User: The target is ChrR Cupin-like domain-containing protein.
Target sequence: MNKVNCMYPESLDWKAVDEGVEMAILRFEPGEVRALLRFAQGKGYPRHRHPEGEEVFVIDGIYEDMGVSYGPGSYLYYPPNSDHAPTSPTGCTILVISPVSPIKI
Starting antibody Fv: VH: QVQLVQSGGGLVQPGGSLRVSCAASGFTEPSPIDDWVRQAPGKGFEWVGRSGLFEKVDTTEYAASVRGRFTISRHTSEDLLYLELNTVKTEDTAVYFCARWAWVEDSSGRKSYFLGIWGQGTMVTVSS VL: DIQMTQSPSSVSASVGDRVIITCRASQGISNKLAWYQQKPGRAPRLLIYDASKLLSGVPSRFSGRGSGTEFTLTINSLQPEDFATYYCQQYYETPLTFGGGTKVEIK

Computed backbone of the complex, before any changes:
Amino acid sequence: MNKVNCMYPESLDWKAVDEGVEMAILRFEPGEVRALLRFAQGKGYPRHRHPEGEEVFVIDGIYEDMGVSYGPGSYLYYPPNSDHAPTSPTGCTILVISPVSPIKI
Amino acid sequence: QVQLVQSGGGLVQPGGSLRVSCAASGFTEPSPIDDWVRQAPGKGFEWVGRSGLFEKVDTTEYAASVRGRFTISRHTSEDLLYLELNTVKTEDTAVYFCARWAWVEDSSGRKSYFLGIWGQGTMVTVSS
Amino acid sequence: DIQMTQSPSSVSASVGDRVIITCRASQGISNKLAWYQQKPGRAPRLLIYDASKLLSGVPSRFSGRGSGTEFTLTINSLQPEDFATYYCQQYYETPLTFGGGTKVEIK
Repeated sequence: MNKVNCMYPESLDWKAVDEGVEMAILRFEPGEVRALLRFAQGKGYPRHRHPEGEEVFVIDGIYEDMGVSYGPGSYLYYPPNSDHAPTSPTGCTILVISPVSPIKI
Repeated sequence: QVQLVQSGGGLVQPGGSLRVSCAASGFTEPSPIDDWVRQAPGKGFEWVGRSGLFEKVDTTEYAASVRGRFTISRHTSEDLLYLELNTVKTEDTAVYFCARWAWVEDSSGRKSYFLGIWGQGTMVTVSS
Repeated sequence: DIQMTQSPSSVSASVGDRVIITCRASQGISNKLAWYQQKPGRAPRLLIYDASKLLSGVPSRFSGRGSGTEFTLTINSLQPEDFATYYCQQYYETPLTFGGGTKVEIK
């Protein structure tokens, strides 16, 4: 059996990446970026582009992007070169899955 | 045509400090992950650490043998990598390599990543 | 940490010989294993990635196999330029770890 790596909630290292937005890295390997993002109420992430695409899973709260609101359990797939500036009216926590880091626009 | 060109290094006394630099050229975009690996004379390889950056989050990692003594950093816009060796010991004597991940894509679009691009190596000698 | 145990530590061989080098991981690493060739005073040269995939430009006499904990590098019909030291390296997780090396020497 291959080794299982795990990250426990109490060991997460939350760091600010923008006003009211925090990130905790879950996995950062070549071709594998996995992170949690936590938005405070009314806050959002500035416009950025995902050269290799992005997947988002909403864990808690409302994630809003391009005028559409997504609640817990929502899965979003952003194809390569998507750009967006998501916000959260309620505050939210999302799982972000991407091969590489996004690029600010 | 891609390459990693190293500079710095040389002789340093125990307890001293030294910087090794690694300049990337020919790459279309900076790598978010680069590793430092060392090889003591006549010996095998030891991983030293990893330079990683995701947004403002520093994901730098260190081998236990150097943690607290070495500092890995990067100048992202210039695609420069730095390894600062502080409080050096004689067992830090080695050739230090910077290395960068490359990838290939198969017909199904699946990528395989490997540590394929190596600098030429920089000798650091910690002289008693 | 994942330990990599490589054997043999050296082998004396003649041109045309078949050389087999083994590498054993202390824990399962899937196919995340690379093989490198190193000549004195040089940086290591990647030969095989993902246990069995030959890097472009590497001669087909090199082959790799294995998954999980057991891996082999085979050099079919050894050539004069193949006398070097070979290393396995896992990249399943950090710290990246290397085998102790196998020096392939002329008999």

Advisor: All structures and outcomes here are predicted from models of the complex, not measured.

User: Numbering each chain sequentially, what does heavy T59S + light G28K do?

Advisor: It is computed to be unfavorable, so the starting design remains the reference. Heavy Ser59 loses threonine's packing on target Phe28, and light Lys28 loses glycine's backbone hydrogen bond to target Lys3. The pose shifts, taking heavy Phe54 off target Ile25, Val33 and Ser101.

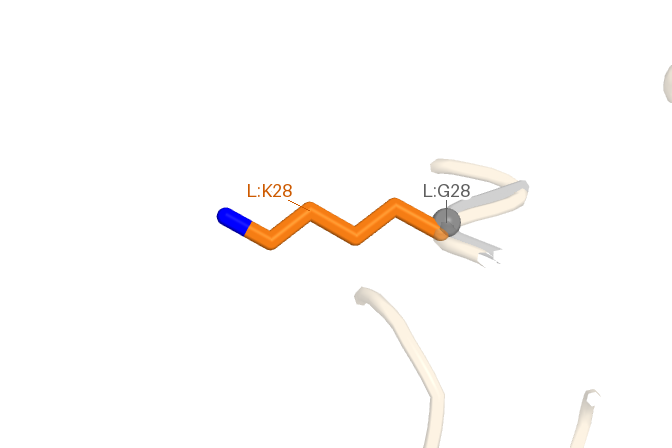
Light G28K, with the old binder overlaid on the new pose and no target residue near enough to draw; close-ups show old side chains gray, new ones orange and target residues blue. Here and below, any dashes link polar atoms that lie close in one sampled model; some don't hold up in repeat predictions, and the text doesn't count them.

User: What about heavy W101T + light G28T?

Advisor: This candidate is computed to be about neutral, and the reference stays. Heavy Thr101 still rests against target Pro30, so a large ring may be optional there. Light residue 28 again loses its bond to target Lys3, suggesting that bond is dispensable.

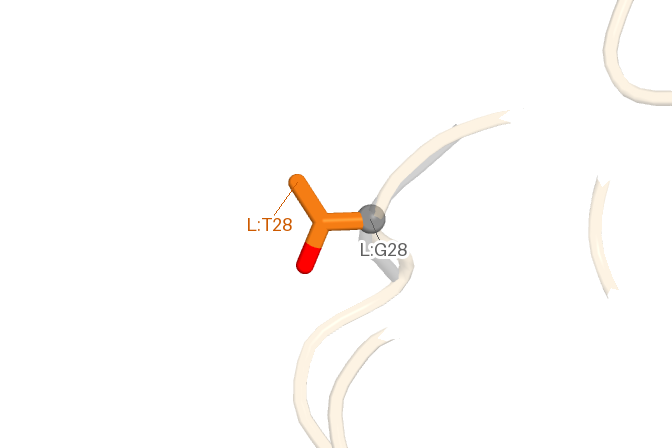
Light G28T, with the old binder overlaid on the new pose and no target residue within drawing range.

User: And heavy F54P + light Y92F?

Advisor: The calculation strongly disfavors it and cannot place the antibody reliably. Proline removes the ring that lay among target Met23, Ile25, Phe28 and Val33, and constrains the backbone. Light Phe92 lacks the hydroxyl that probably bonded to target Lys3. Either could be responsible.

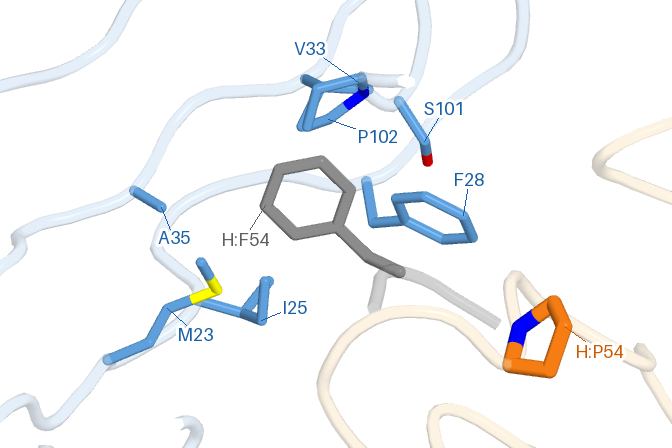
Heavy F54P overlaid on the earlier pose, near target Met23, Ile25, Phe28 and Val33.

User: How does heavy V57W + heavy W101E fare?

Advisor: It is computed to be strongly unfavorable, with no trustworthy binding pose. Tryptophan may be too bulky where valine touched target Met23, or glutamate's charge may suit the nonpolar target Pro30 poorly.

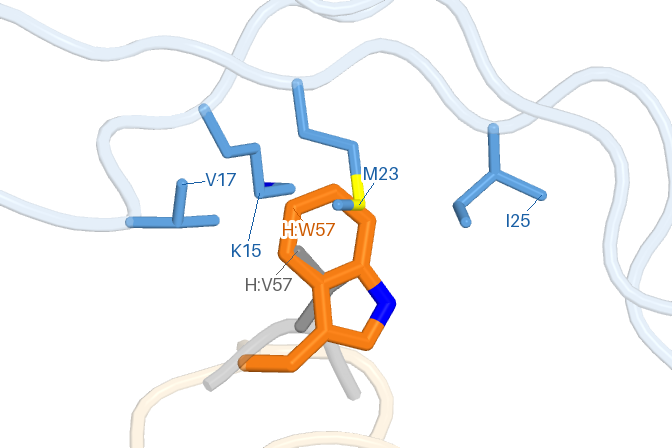
Heavy V57W beside target Lys15, Val17, Met23 and Ile25.

User: What happens with heavy E55Y + heavy E105Y?

Advisor: The pair is favored by the calculation and becomes the reference. Heavy residue 55, in CDR-H2, gives up a hydrogen bond to target Tyr45 but still packs against it and Pro102, rings that plausibly suit an aromatic partner. Heavy residue 105 has no stable contact before or after, though its contribution cannot be excluded.

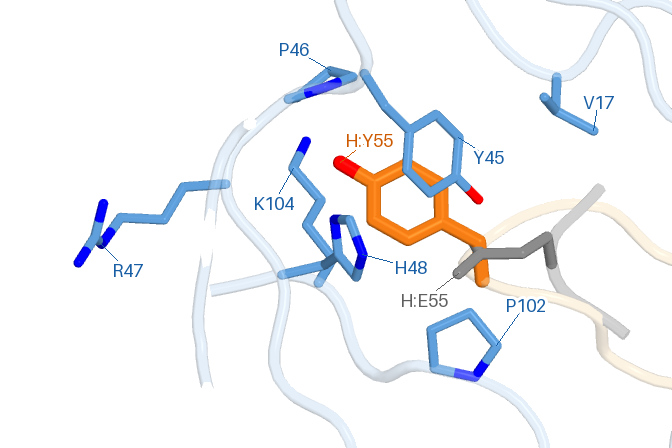
Heavy E55Y near target Val17, Tyr45 and Pro102.

User: And heavy F54V + light G28D?

Advisor: This is computed to be unfavorable. Heavy Val54 touches target Met23, Ile25 and Phe28 but lacks phenylalanine's reach to Val33, Ser101 and Pro102, probably leaving the site underfilled. Light Asp28 trades the backbone bond to target Lys3 for one to Asn2.

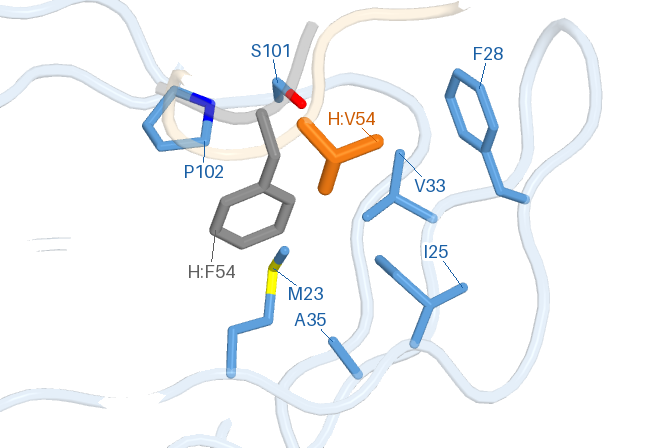
Heavy F54V among target Met23, Ile25, Phe28, Val33 and Pro102.

User: What does heavy Y55E + light T94A do?

Advisor: The calculation disfavors it, although heavy Glu55 hydrogen-bonds to target Tyr45 and Ser101. Light Ala94 keeps threonine's backbone bond to target Glu29, so the result fits a preference for tyrosine at heavy 55 without isolating it.

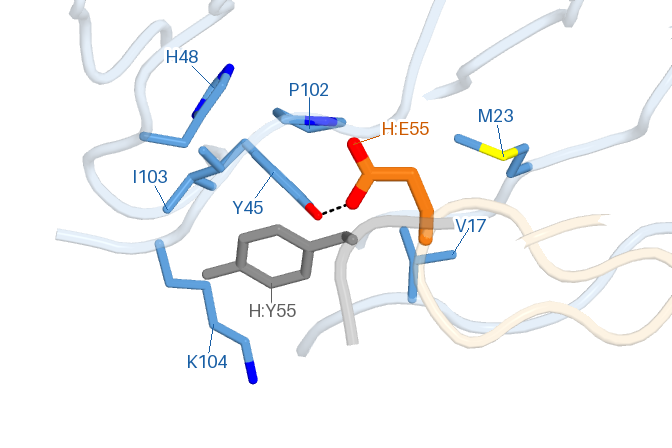
Heavy Y55E near target Met23, Tyr45 and Pro102.

User: What about heavy I33F + heavy G52R?

Advisor: This candidate is computed to be favorable, and both substitutions enter the reference. In CDR-H1, heavy Phe33 covers target Phe28, Glu29 and Pro30 as isoleucine did, with a broader face. Where glycine only grazed target Phe28, heavy Arg52 packs against it and bonds to its backbone, as heavy Arg50 loses that bond. Both may improve the fit.

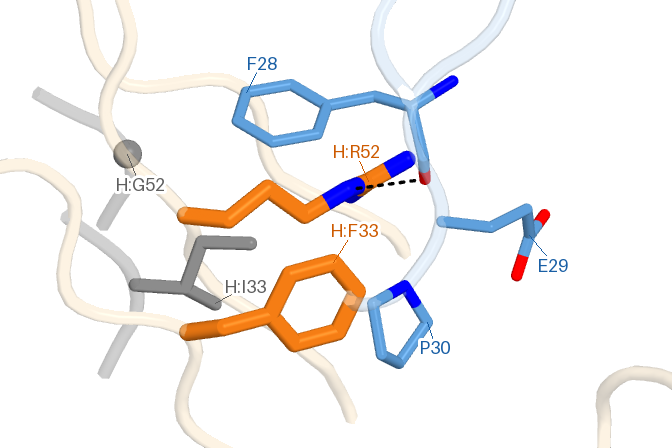
Heavy I33F + heavy G52R against target Phe28, Glu29 and Pro30.

User: How about heavy F33L + heavy K111R?

Advisor: It is strongly disfavored by the calculation. Heavy Leu33 holds target Pro30 but loses Phe28 and Glu29. Heavy Arg111 preserves lysine's salt bridge to target Glu52, making the lost ring the likelier cause.

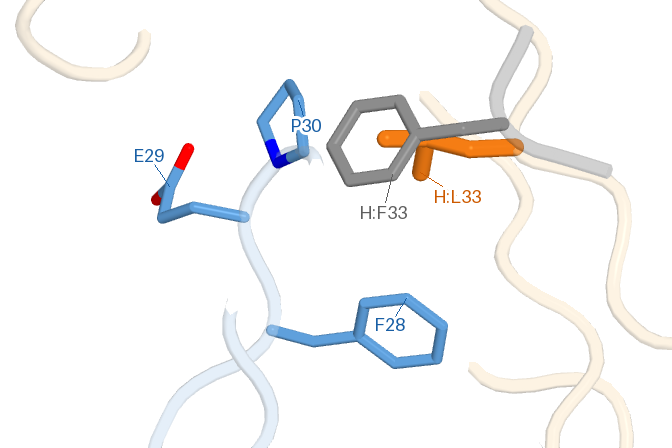
Heavy F33L beside target Phe28, Glu29 and Pro30.

User: And heavy F33L + heavy W101F?

Advisor: This too is computed to be strongly unfavorable. Heavy Phe101 keeps tryptophan's contact with target Pro30, while heavy Leu33 loses target Glu29, and heavy Phe54 loses target Ile25 and Ser98. Leucine is common to both setbacks, suggesting it covers this stretch poorly.

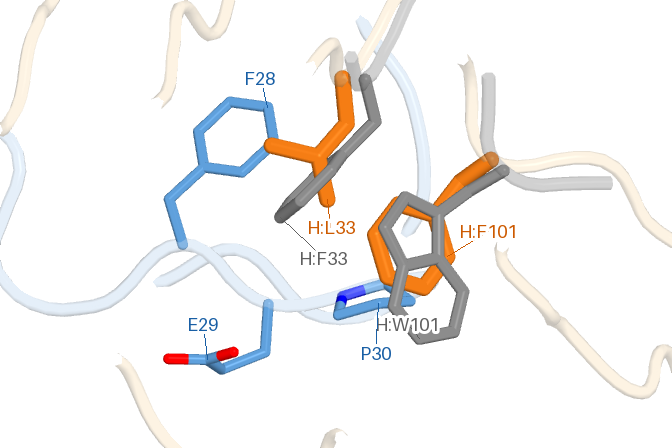
Heavy F33L + heavy W101F near target Phe28, Glu29 and Pro30.

User: What does heavy F54W + heavy Y55A give?

Advisor: The calculation disfavors it by a large margin, and the pose moves. Heavy Trp54 reaches target Ala35 and Leu37 but leaves Ile25, Ser98 and Val100. Heavy Ala55 gives up tyrosine's packing on target Val17, Met23, Leu37 and Tyr45. The larger ring apparently cannot compensate and may itself fit badly.

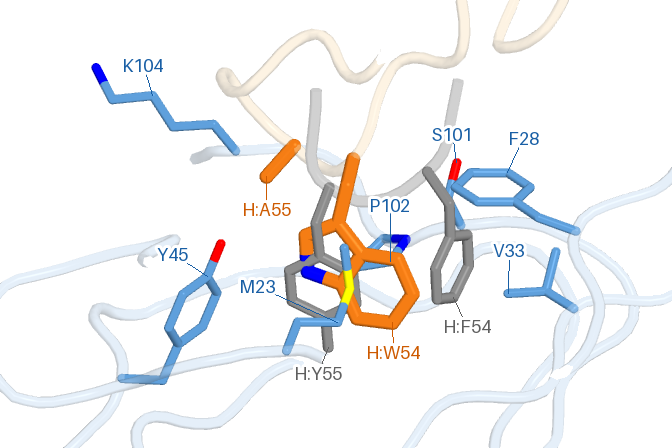
Heavy F54W + heavy Y55A near target Met23, Phe28, Tyr45 and Pro102.

User: And heavy E29Y + heavy K111R?

Advisor: The calculation favors this pair, which is carried into the reference. Heavy Glu29 only brushed target Val100, whereas tyrosine packs on target Pro51, Glu52, Val100 and Ile103 and hydrogen-bonds to Glu52. Heavy Arg111 exchanges the salt bridge to target Glu52 for a bond to its backbone and packing on Pro99. The tyrosine's added coverage is a plausible explanation, though arginine may contribute.

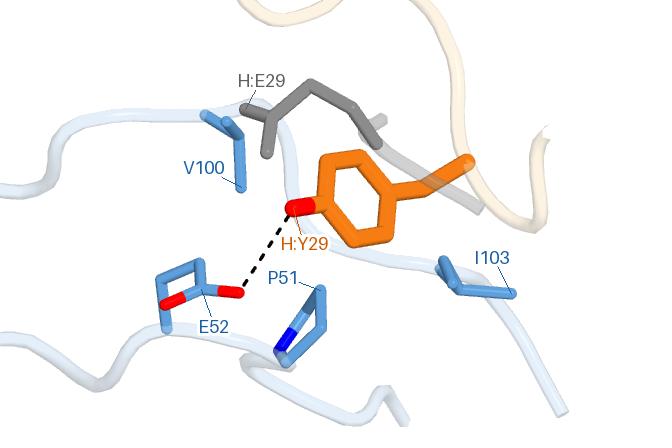
Heavy E29Y by target Pro51, Glu52, Val100 and Ile103, with the old binder overlaid on the new pose.

User: How does heavy T28S + heavy Y113R do?

Advisor: It is computed to be unfavorable. Heavy residue 28 only skims target Ile103 either way. In CDR-H3, heavy Tyr113 lay on target Pro30 and Gly31. Arginine keeps Pro30, bonds to its backbone and pairs with target Glu32, but approaches the like-charged target Arg27. Heavy Arg50 also loses its salt bridge to target Glu29, so the costs may outweigh the gains.

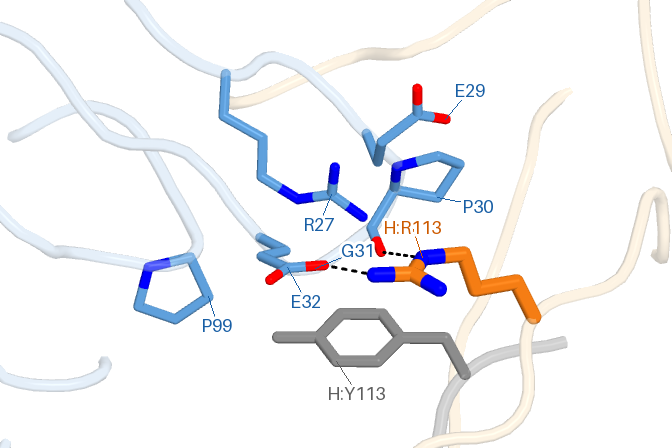
Heavy Y113R near target Arg27, Pro30, Gly31 and Glu32.

User: What about heavy K56R + heavy Y113F?

Advisor: This is strongly disfavored by the calculation. Heavy Arg56 swaps packing on target Val17 for a salt bridge to Asp18, and heavy Phe113 keeps target Pro30 and Gly31 while adding Pro99. Heavy Tyr29 loses target Val100 and heavy Val57 loses target Ile25, but the contacts do not explain so large a drop.

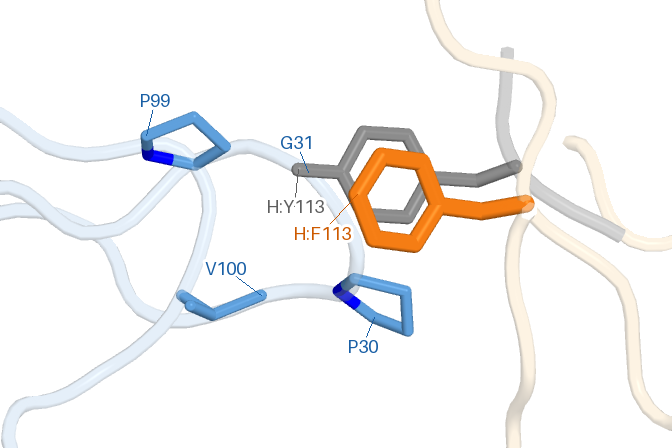
Heavy Y113F near target Pro30, Gly31, Pro99 and Val100.

User: And heavy F33Y + heavy L53F?

Advisor: It is computed to be strongly unfavorable. Heavy Tyr33 gains a hydrogen bond to the backbone of target Glu29 but loses target Val33, and heavy Tyr29 loses its bond to target Glu52. Heavy Phe53, like leucine, only grazes the target. The added hydroxyl or the bulk at heavy 53 may disturb the fit.

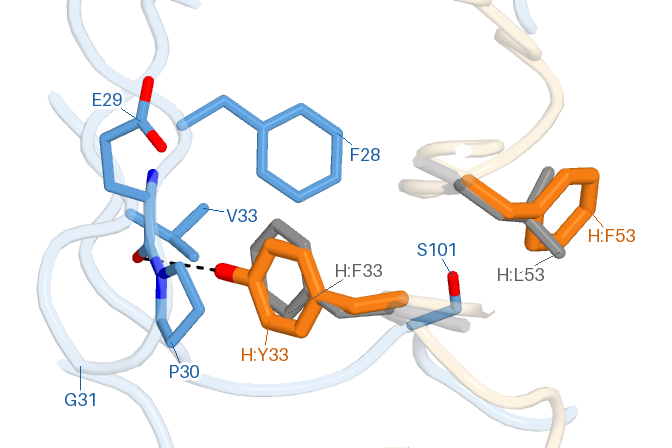
Heavy F33Y + heavy L53F near target Phe28, Glu29, Pro30 and Val33.

User: Which design is best overall?

Advisor: The one carrying heavy E29Y + I33F + G52R + E55Y + E105Y + K111R. It is strongly favored over the start by the calculation, with a confidently modeled interface.
Final design: VH: QVQLVQSGGGLVQPGGSLRVSCAASGFTYPSPFDDWVRQAPGKGFEWVGRSRLFYKVDTTEYAASVRGRFTISRHTSEDLLYLELNTVKTEDTAVYFCARWAWVYDSSGRRSYFLGIWGQGTMVTVSS VL: DIQMTQSPSSVSASVGDRVIITCRASQGISNKLAWYQQKPGRAPRLLIYDASKLLSGVPSRFSGRGSGTEFTLTINSLQPEDFATYYCQQYYETPLTFGGGTKVEIK

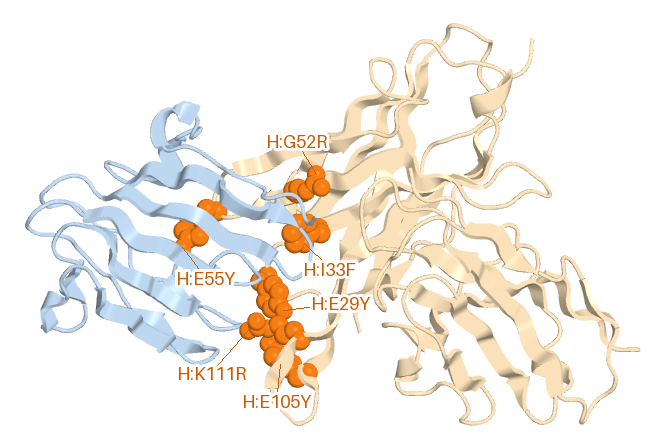
The final complex, with the target pale blue, the binder pale orange and side chains changed from the start as orange spheres.

User: What does this target want from a binder?

Advisor: The predictions favor closely fitted aromatic rings on the heavy chain, which carries the final interface. They favor heavy Phe54 among target Met23, Ile25, Phe28 and Val33, heavy Tyr55 against target Tyr45 and Pro102, heavy Phe33 across target Phe28 to Pro30, and heavy Tyr29 by target Pro51, Val100 and Ile103.

Polar partners accompany this packing: heavy Arg50 and Arg52 pair with target Glu29, while heavy Tyr29, Tyr105 and Arg111 hydrogen-bond to target Glu52.

The predictions argue against leucine or tyrosine at heavy 33, resizing heavy Phe54, replacing heavy Tyr55 or Tyr113, and trading packing for an extra hydrogen bond or salt bridge. Since the substitutions come in pairs, each single-position preference remains an inference.